The target is an ImmA/IrrE family metallo-endopeptidase from Weissella, or possibly one domain of it.

Target sequence: MNETLIVGGTPYEVIEVEVIDNDPMIWGQTVYEKHQLLIKQGLDDVRKRQTIIHELLHAIFFESGYAEHEEEMVNRLGITLSAIKLVKENDTPETGMSDSELISFGF

Starting nanobody, numbered sequentially along its chain: QVQLQESGGGTVQPGGSLKLSCSAAPETTEGIIFMGWFRQAPGQEREFVAGIETSDGITYYADSVKGRFTISRDNAMNAVYLQMNSVKAEDTAVYYCAAMLGGYRLSSVESYNYWGQGTQVTVSS

The structures here are modelled rather than measured, so every effect on binding is a prediction.

Q: Is the nanobody predicted to hold the target more tightly after tyrosine 104 to tryptophan, in CDR3?

A: Seemingly yes, and this becomes the best design so far. Tyrosine hydrogen-bonds to target Glu71 and pairs its backbone with target Trp27. Tryptophan gives up the Glu71 bond but still lies against target His54 and Glu71, and extends the backbone pairing to target Gly28. The larger ring may seat the loop better. Binder Glu53 also leaves target Trp27 for a salt bridge with target Arg47.

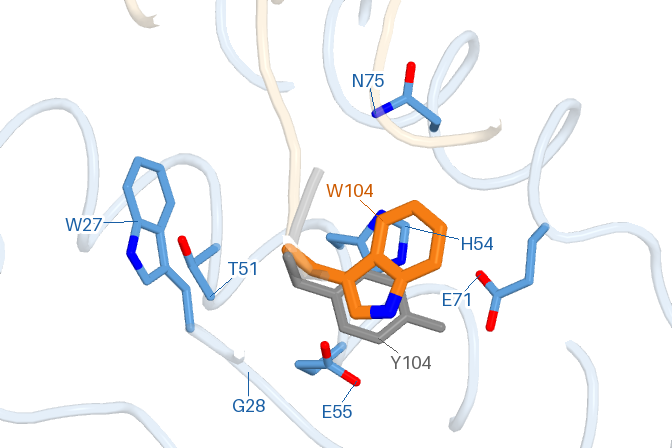
Tyrosine 104 to tryptophan near target Trp27, Gly28, His54 and Glu71, with the old side chain gray, the new one orange and target residues blue. Throughout, dashed lines are the polar contacts of just the one model drawn; only those that persist from model to model count as bonds in the text.

Q: Is predicted binding preserved, improved or reduced following serine 111 to aspartate, in CDR3?

A: Greatly reduced, so we keep serine. It only grazes target Asn75, yet with aspartate the nanobody has no reliable placement. A negative charge may be unwelcome near target Glu71, though there are no new contacts to confirm this.

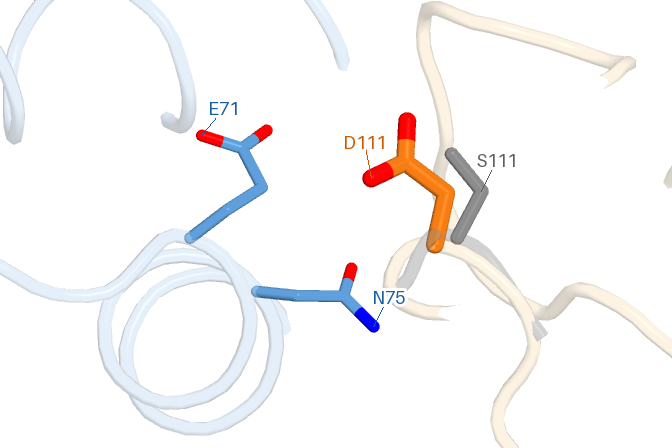
Serine 111 to aspartate, with target Glu71 and Asn75.

Q: Do threonine 28 to serine and isoleucine 33 to tryptophan, both in CDR1, sacrifice predicted binding strength?

A: Yes, and the pair is dropped. Binder position 28 makes no lasting contact either way. At 33, isoleucine rests on target Trp27, whereas tryptophan lies against target Val46, Arg47 and Gln50. CDR3 loses its backbone hydrogen bonds to target Gly28 and Asn75, which may explain the decline, but we cannot assign it to either mutation.

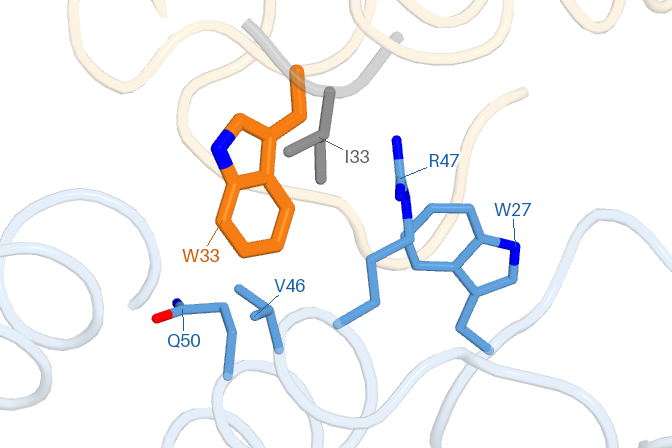
Isoleucine 33 to tryptophan, with target Trp27, Val46, Arg47 and Gln50.

Q: Would you estimate that tyrosine 60 to tryptophan in CDR2, with glycine 103 to proline in CDR3, improves, impairs or maintains binding?

A: It is predicted to impair it, and neither mutation stays. Binder Trp60 keeps tyrosine's contact with target Met25 and adds Pro24. Proline, which has no backbone NH, replaces glycine's hydrogen bond to target Gln50 with packing against target Trp27, Gln50 and Thr51. The salt bridge to target Arg47 also disappears, so the extra packing may not repay the lost polar contacts.

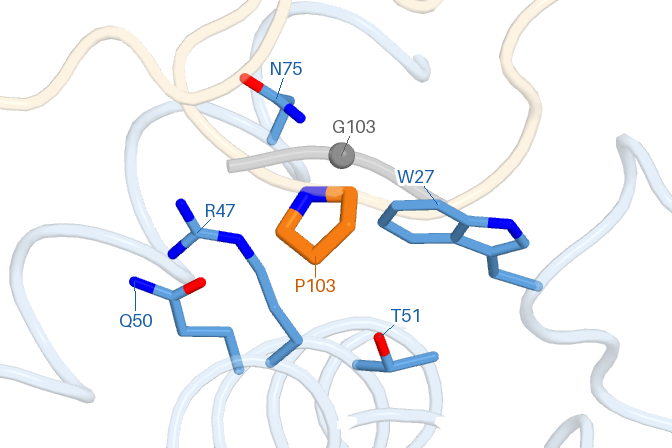
Glycine 103 to proline, with target Trp27, Gln50 and Thr51.

Q: Could you tell me whether leucine 101 to valine, in CDR3, is likely to hurt the interaction?

A: No, the predicted interaction stays about the same, and leucine remains. Leucine only brushes target Ile79. Valine packs against it and makes a backbone hydrogen bond to target Gln50, without a clear gain. Either aliphatic side chain seems adequate here.

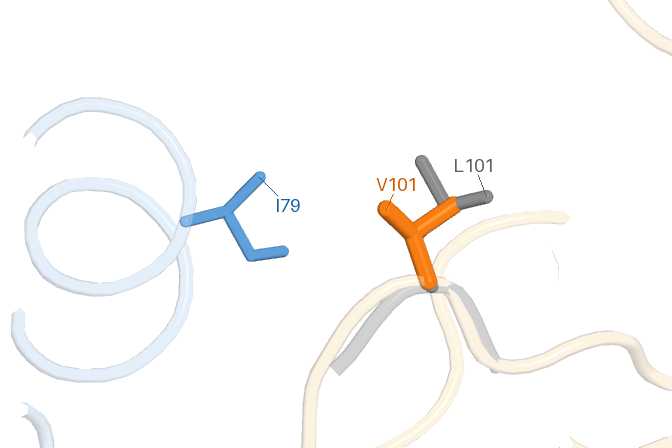
Leucine 101 to valine, beside target Ile79.

Q: Does the modelled grip tighten with glycine 102 to alanine and leucine 106 to serine, both in CDR3?

A: Seemingly not; it loosens sharply, and we discard both. In the best design so far, Gly102 bonds through its backbone to target Asn75, while Leu106 pairs its backbone with target Met25 and nestles against Met25 and Trp27. The variant finds no convincing pose. Serine removes hydrophobic surface and alanine restricts the backbone, and either could be responsible.

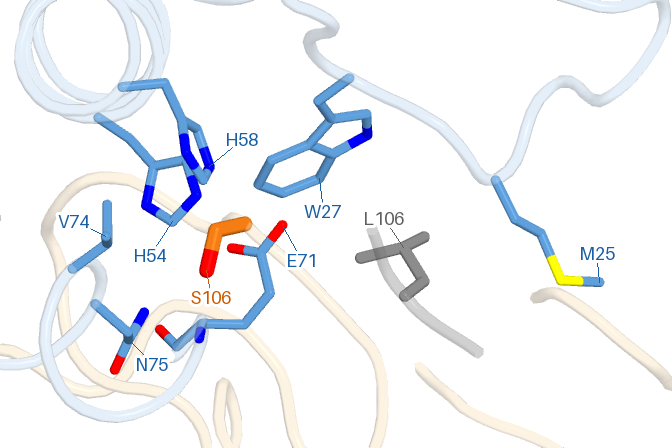
Leucine 106 to serine, laid onto the earlier design's pose, with target Met25 and Trp27.

Q: What becomes of predicted binding after arginine 105 to isoleucine and serine 107 to leucine, in CDR3: preserved, improved or reduced?

A: Reduced by a wide margin, so neither is kept. Arginine lies along target Ile26, and serine scarcely reaches target Met25. Hydrophobic replacements might seem to suit those partners, but the complex can no longer be placed with confidence. Shape or polarity may matter at one or both positions.

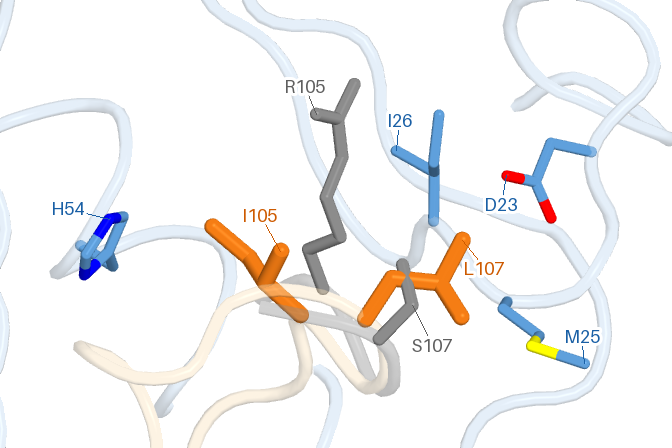
Arginine 105 to isoleucine and serine 107 to leucine, laid onto the earlier design's pose, with target Asp23, Met25 and Ile26.

Q: Does asparagine 113 to glutamine, in CDR3, cost any predicted strength?

A: No, strength improves, and we carry glutamine forward. Asparagine hydrogen-bonds to target Asn75, while glutamine, one methylene longer, leans on target Ile79. Binder Glu110 now makes a backbone hydrogen bond to Asn75, so the design appears to gain packing while keeping that target residue engaged.

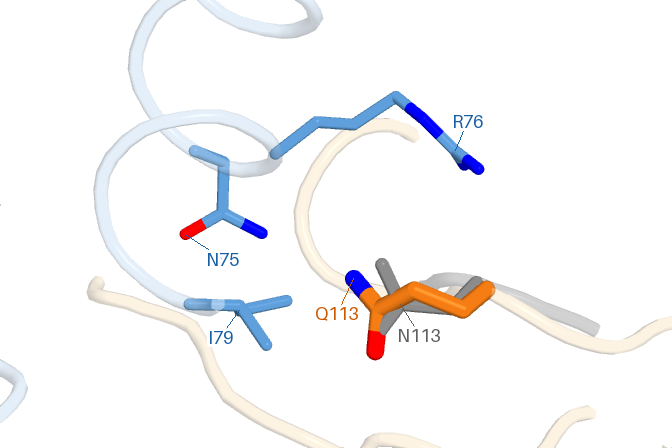
Asparagine 113 to glutamine, with target Asn75 and Ile79.

Q: Should we expect leucine 106 to phenylalanine, in CDR3, to improve, impair or maintain binding?

A: It likely impairs predicted binding severely, so leucine stays. Phenylalanine keeps the backbone pairing with target Met25 and the packing on Met25 and Trp27. However, binder Tyr60 loses target Met25, and binder Glu110 loses target Glu72. The ring may be too bulky to fit without displacing other contacts.

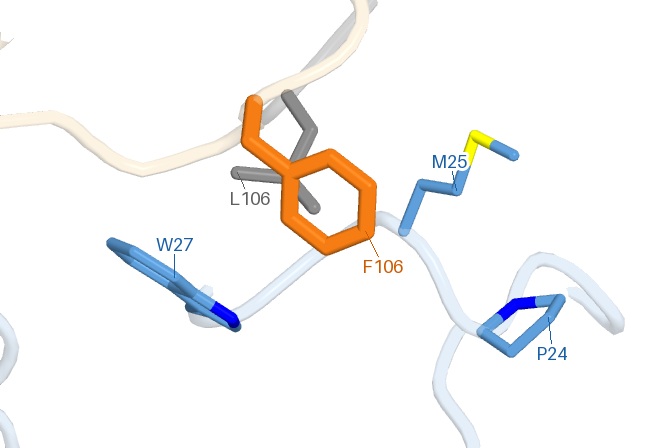
Leucine 106 to phenylalanine, with target Pro24, Met25 and Trp27.

Q: Is glutamate 53 to aspartate in CDR2, together with glycine 102 to serine in CDR3, likely to hurt the interaction?

A: Yes, the predicted harm is large, and both are rejected. Aspartate retains the salt bridge to target Arg47. Serine retains the backbone bond to target Asn75 and adds contact with target Ile79. These contacts do not explain the loss. Both variants that replace binder Gly102 fare badly, but each carries a second mutation.

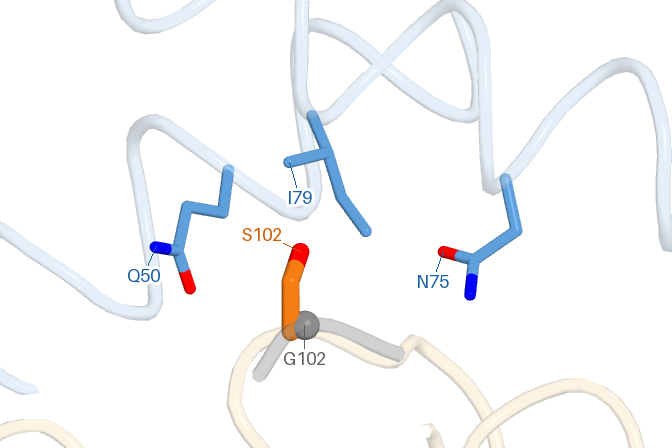
Glycine 102 to serine, with target Gln50, Asn75 and Ile79.

Q: Is the serine 107 to methionine variant, in CDR3, expected to hold on more tightly?

A: Seemingly not; its predicted grip is far looser, and serine remains. Methionine turns a glancing touch on target Met25 into real packing, so the contacts leave the result unexplained. Alongside the earlier leucine variant, it suggests that this position prefers something small or polar.

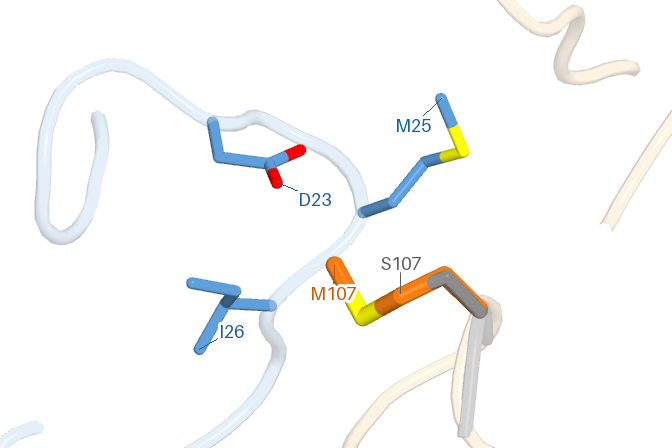
Serine 107 to methionine, with target Asp23, Met25 and Ile26.

Q: Following glutamate 110 to glutamine, in CDR3, is modelled binding preserved, improved or reduced?

A: Preserved, and the best design so far is unchanged. Both side chains rest against target Glu72, with the same backbone bond to target Asn75, and binder Gly103 picks up a backbone bond to target Gln50. Removing a negative charge beside an acidic residue might have helped, but that charge seems to matter little.

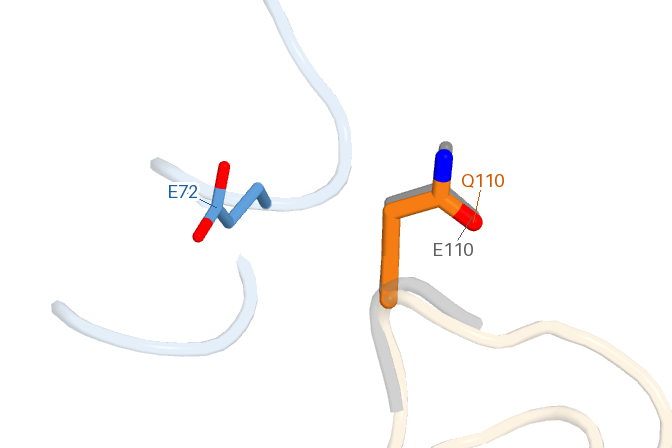
Glutamate 110 to glutamine, beside target Glu72.

Q: Do we sacrifice predicted strength with tyrosine 60 to arginine in CDR2 and glutamate 110 to arginine in CDR3?

A: Yes, a great deal, and we keep neither. Tyrosine covers target Met25 and glutamate sits against target Glu72, but with the arginines no dependable pose emerges. Binder Arg110 could in principle complement the acidic helix, while Arg60 puts a charge by a hydrophobic partner. Their effects cannot be separated.

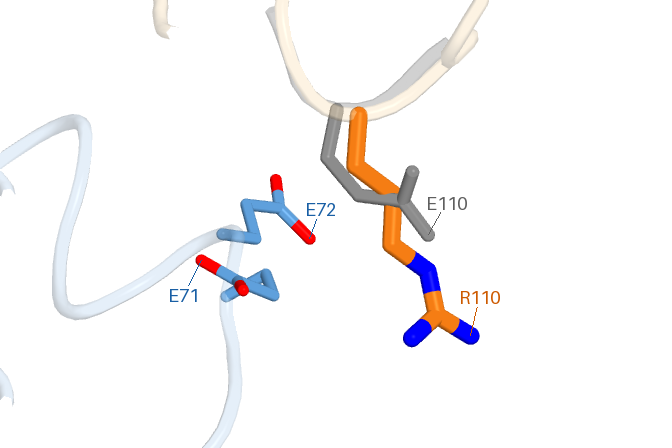
Glutamate 110 to arginine, with target Glu71 and Glu72.

Q: What is your estimate for tryptophan 104 to methionine, in CDR3: does it improve, impair or maintain binding?

A: It is predicted to impair it, so tryptophan stays. Methionine keeps target His54 and the backbone bond to Trp27, and reaches target Thr51, but loses the Gly28 bond and the packing on Glu71 and Asn75. Binder Asp56 also ends up near the like-charged target Asp44. A broad, rigid ring probably spans this site better than a flexible chain.

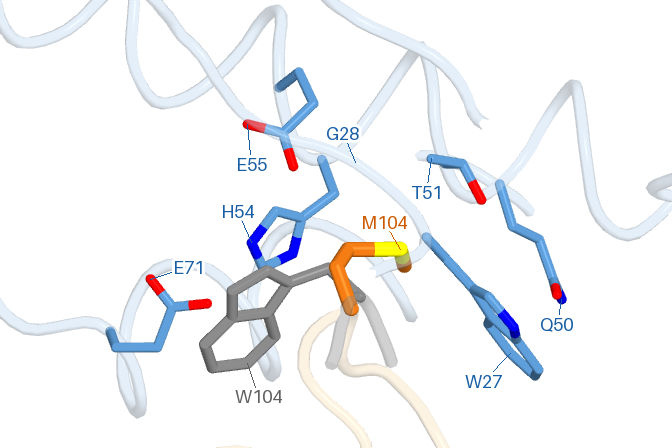
Tryptophan 104 to methionine, with target Trp27, Gly28, Thr51, His54 and Glu71.

Q: Could you say whether arginine 105 to glycine, in CDR3, is likely to hurt the interaction?

A: Yes, predicted binding suffers badly, and arginine is retained. Its long side chain packs along target Ile26, whereas glycine only skims target Met25, Ile26 and Trp27. The salt bridge to target Arg47 goes too, as do contacts from binder Tyr60 and Glu110. Lost packing and a floppier loop may unsettle the wider interface.

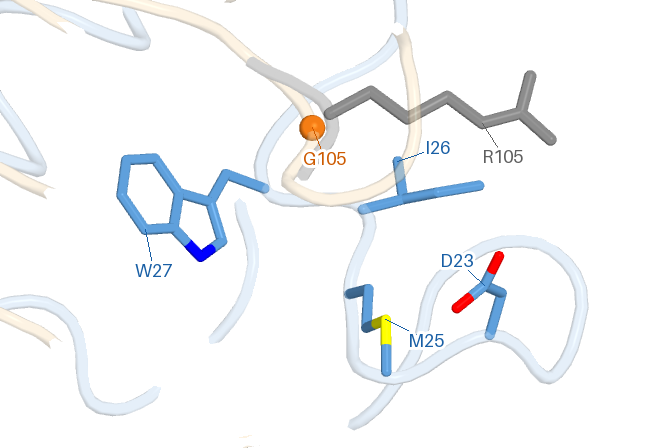
Arginine 105 to glycine, with target Asp23, Met25, Ile26 and Trp27.

Q: Is the hold predicted to tighten with phenylalanine 34 to isoleucine in CDR1 and leucine 106 to valine in CDR3?

A: Seemingly yes, and both join the best design so far. Phenylalanine has no consistent target contact, but isoleucine meets target Trp27. Valine preserves leucine's backbone pairing with target Met25 and its packing on Met25 and Trp27. Compact branched side chains may fit better around Trp27, though the credit belongs to the pair.

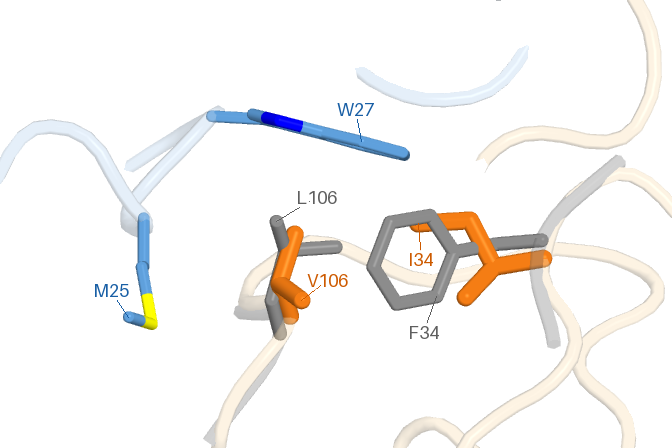
Phenylalanine 34 to isoleucine and leucine 106 to valine, with target Met25 and Trp27.

Q: Is predicted binding preserved, improved or reduced by isoleucine 33 to tryptophan alone, in CDR1?

A: Improved, and we carry it forward. Tryptophan keeps isoleucine's contact with target Trp27 and extends to target Arg47 and Gln50, plausibly bridging loop and helix. In the earlier paired variant it missed Trp27. The difference could reflect the absence of binder Ser28 or the mutations adopted since, including neighbouring Ile34.

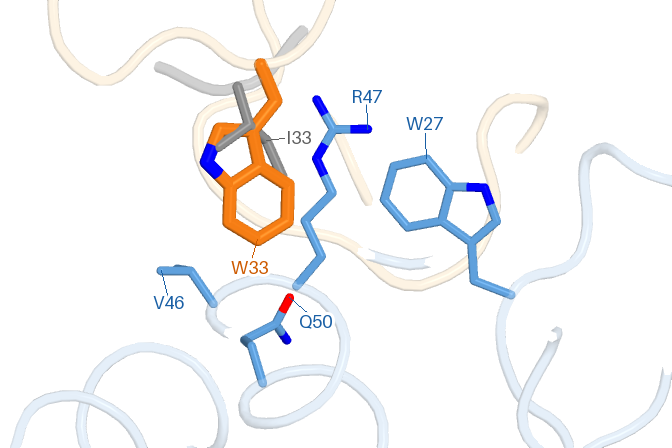
Isoleucine 33 to tryptophan, with target Trp27, Val46, Arg47 and Gln50.

Q: Does methionine 100 to tryptophan, in CDR3, give up any predicted strength?

A: Yes, a large amount, so methionine stays. Both residues contact target Trp27, and the variant even adds packing from binder Trp33 to target Val46 and a hydrogen bond from binder Ser55 to target Arg47. The contacts do not account for the drop, though crowding around Trp27 is possible.

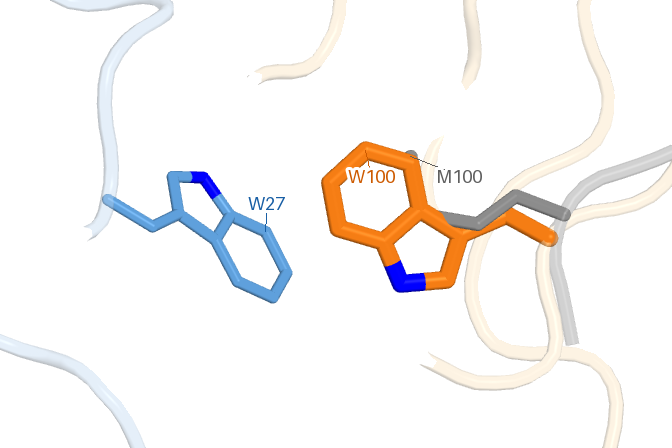
Methionine 100 to tryptophan, beside target Trp27.

The best design overall combines isoleucine 33 to tryptophan, phenylalanine 34 to isoleucine, tyrosine 104 to tryptophan, leucine 106 to valine and asparagine 113 to glutamine. It is predicted to bind far better than the start, with a confidently modelled interface.

Final sequence: QVQLQESGGGTVQPGGSLKLSCSAAPETTEGIWIMGWFRQAPGQEREFVAGIETSDGITYYADSVKGRFTISRDNAMNAVYLQMNSVKAEDTAVYYCAAMLGGWRVSSVESYQYWGQGTQVTVSS

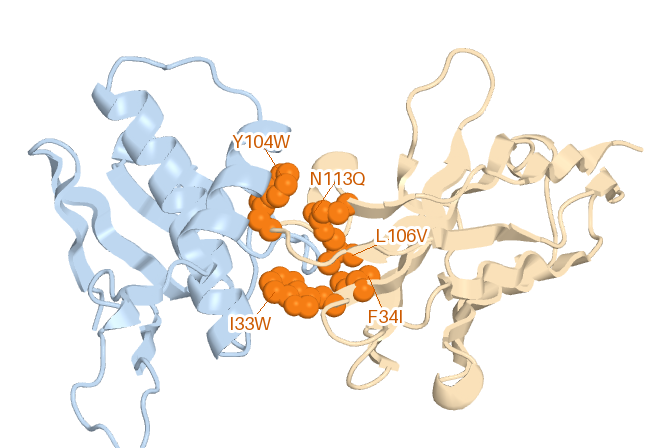
The whole final complex, with the target pale blue, the binder pale orange and side chains that differ from the start as orange spheres.

The predictions favor a binder whose CDR3 backbone pairs with target Met25, Trp27 and Gly28, with tryptophan at binder position 104 reaching across to target His54, Glu71 and Asn75. Around target Trp27 they favor hydrophobic side chains of the appropriate size: binder Trp33, Ile34, Met100 and Val106. Binder Phe48 and Tyr60 help cover target Met25.

Polar contacts complete the modelled interface. Binder Glu53 forms a salt bridge with target Arg47, and binder Arg105 forms one with target Asp23 while lying along Ile26. The backbones of binder Gly102, Gly103 and Glu110 bond to target Asn75 and Gln50, and binder Gln113 reaches target Ile79.

The predictions disfavor large rings at binder positions 100 and 106, methionine at 104 or 107, glycine at 105 and aspartate at 111. They also lean toward keeping the glycines at 102 and 103, although that evidence comes only from paired mutations.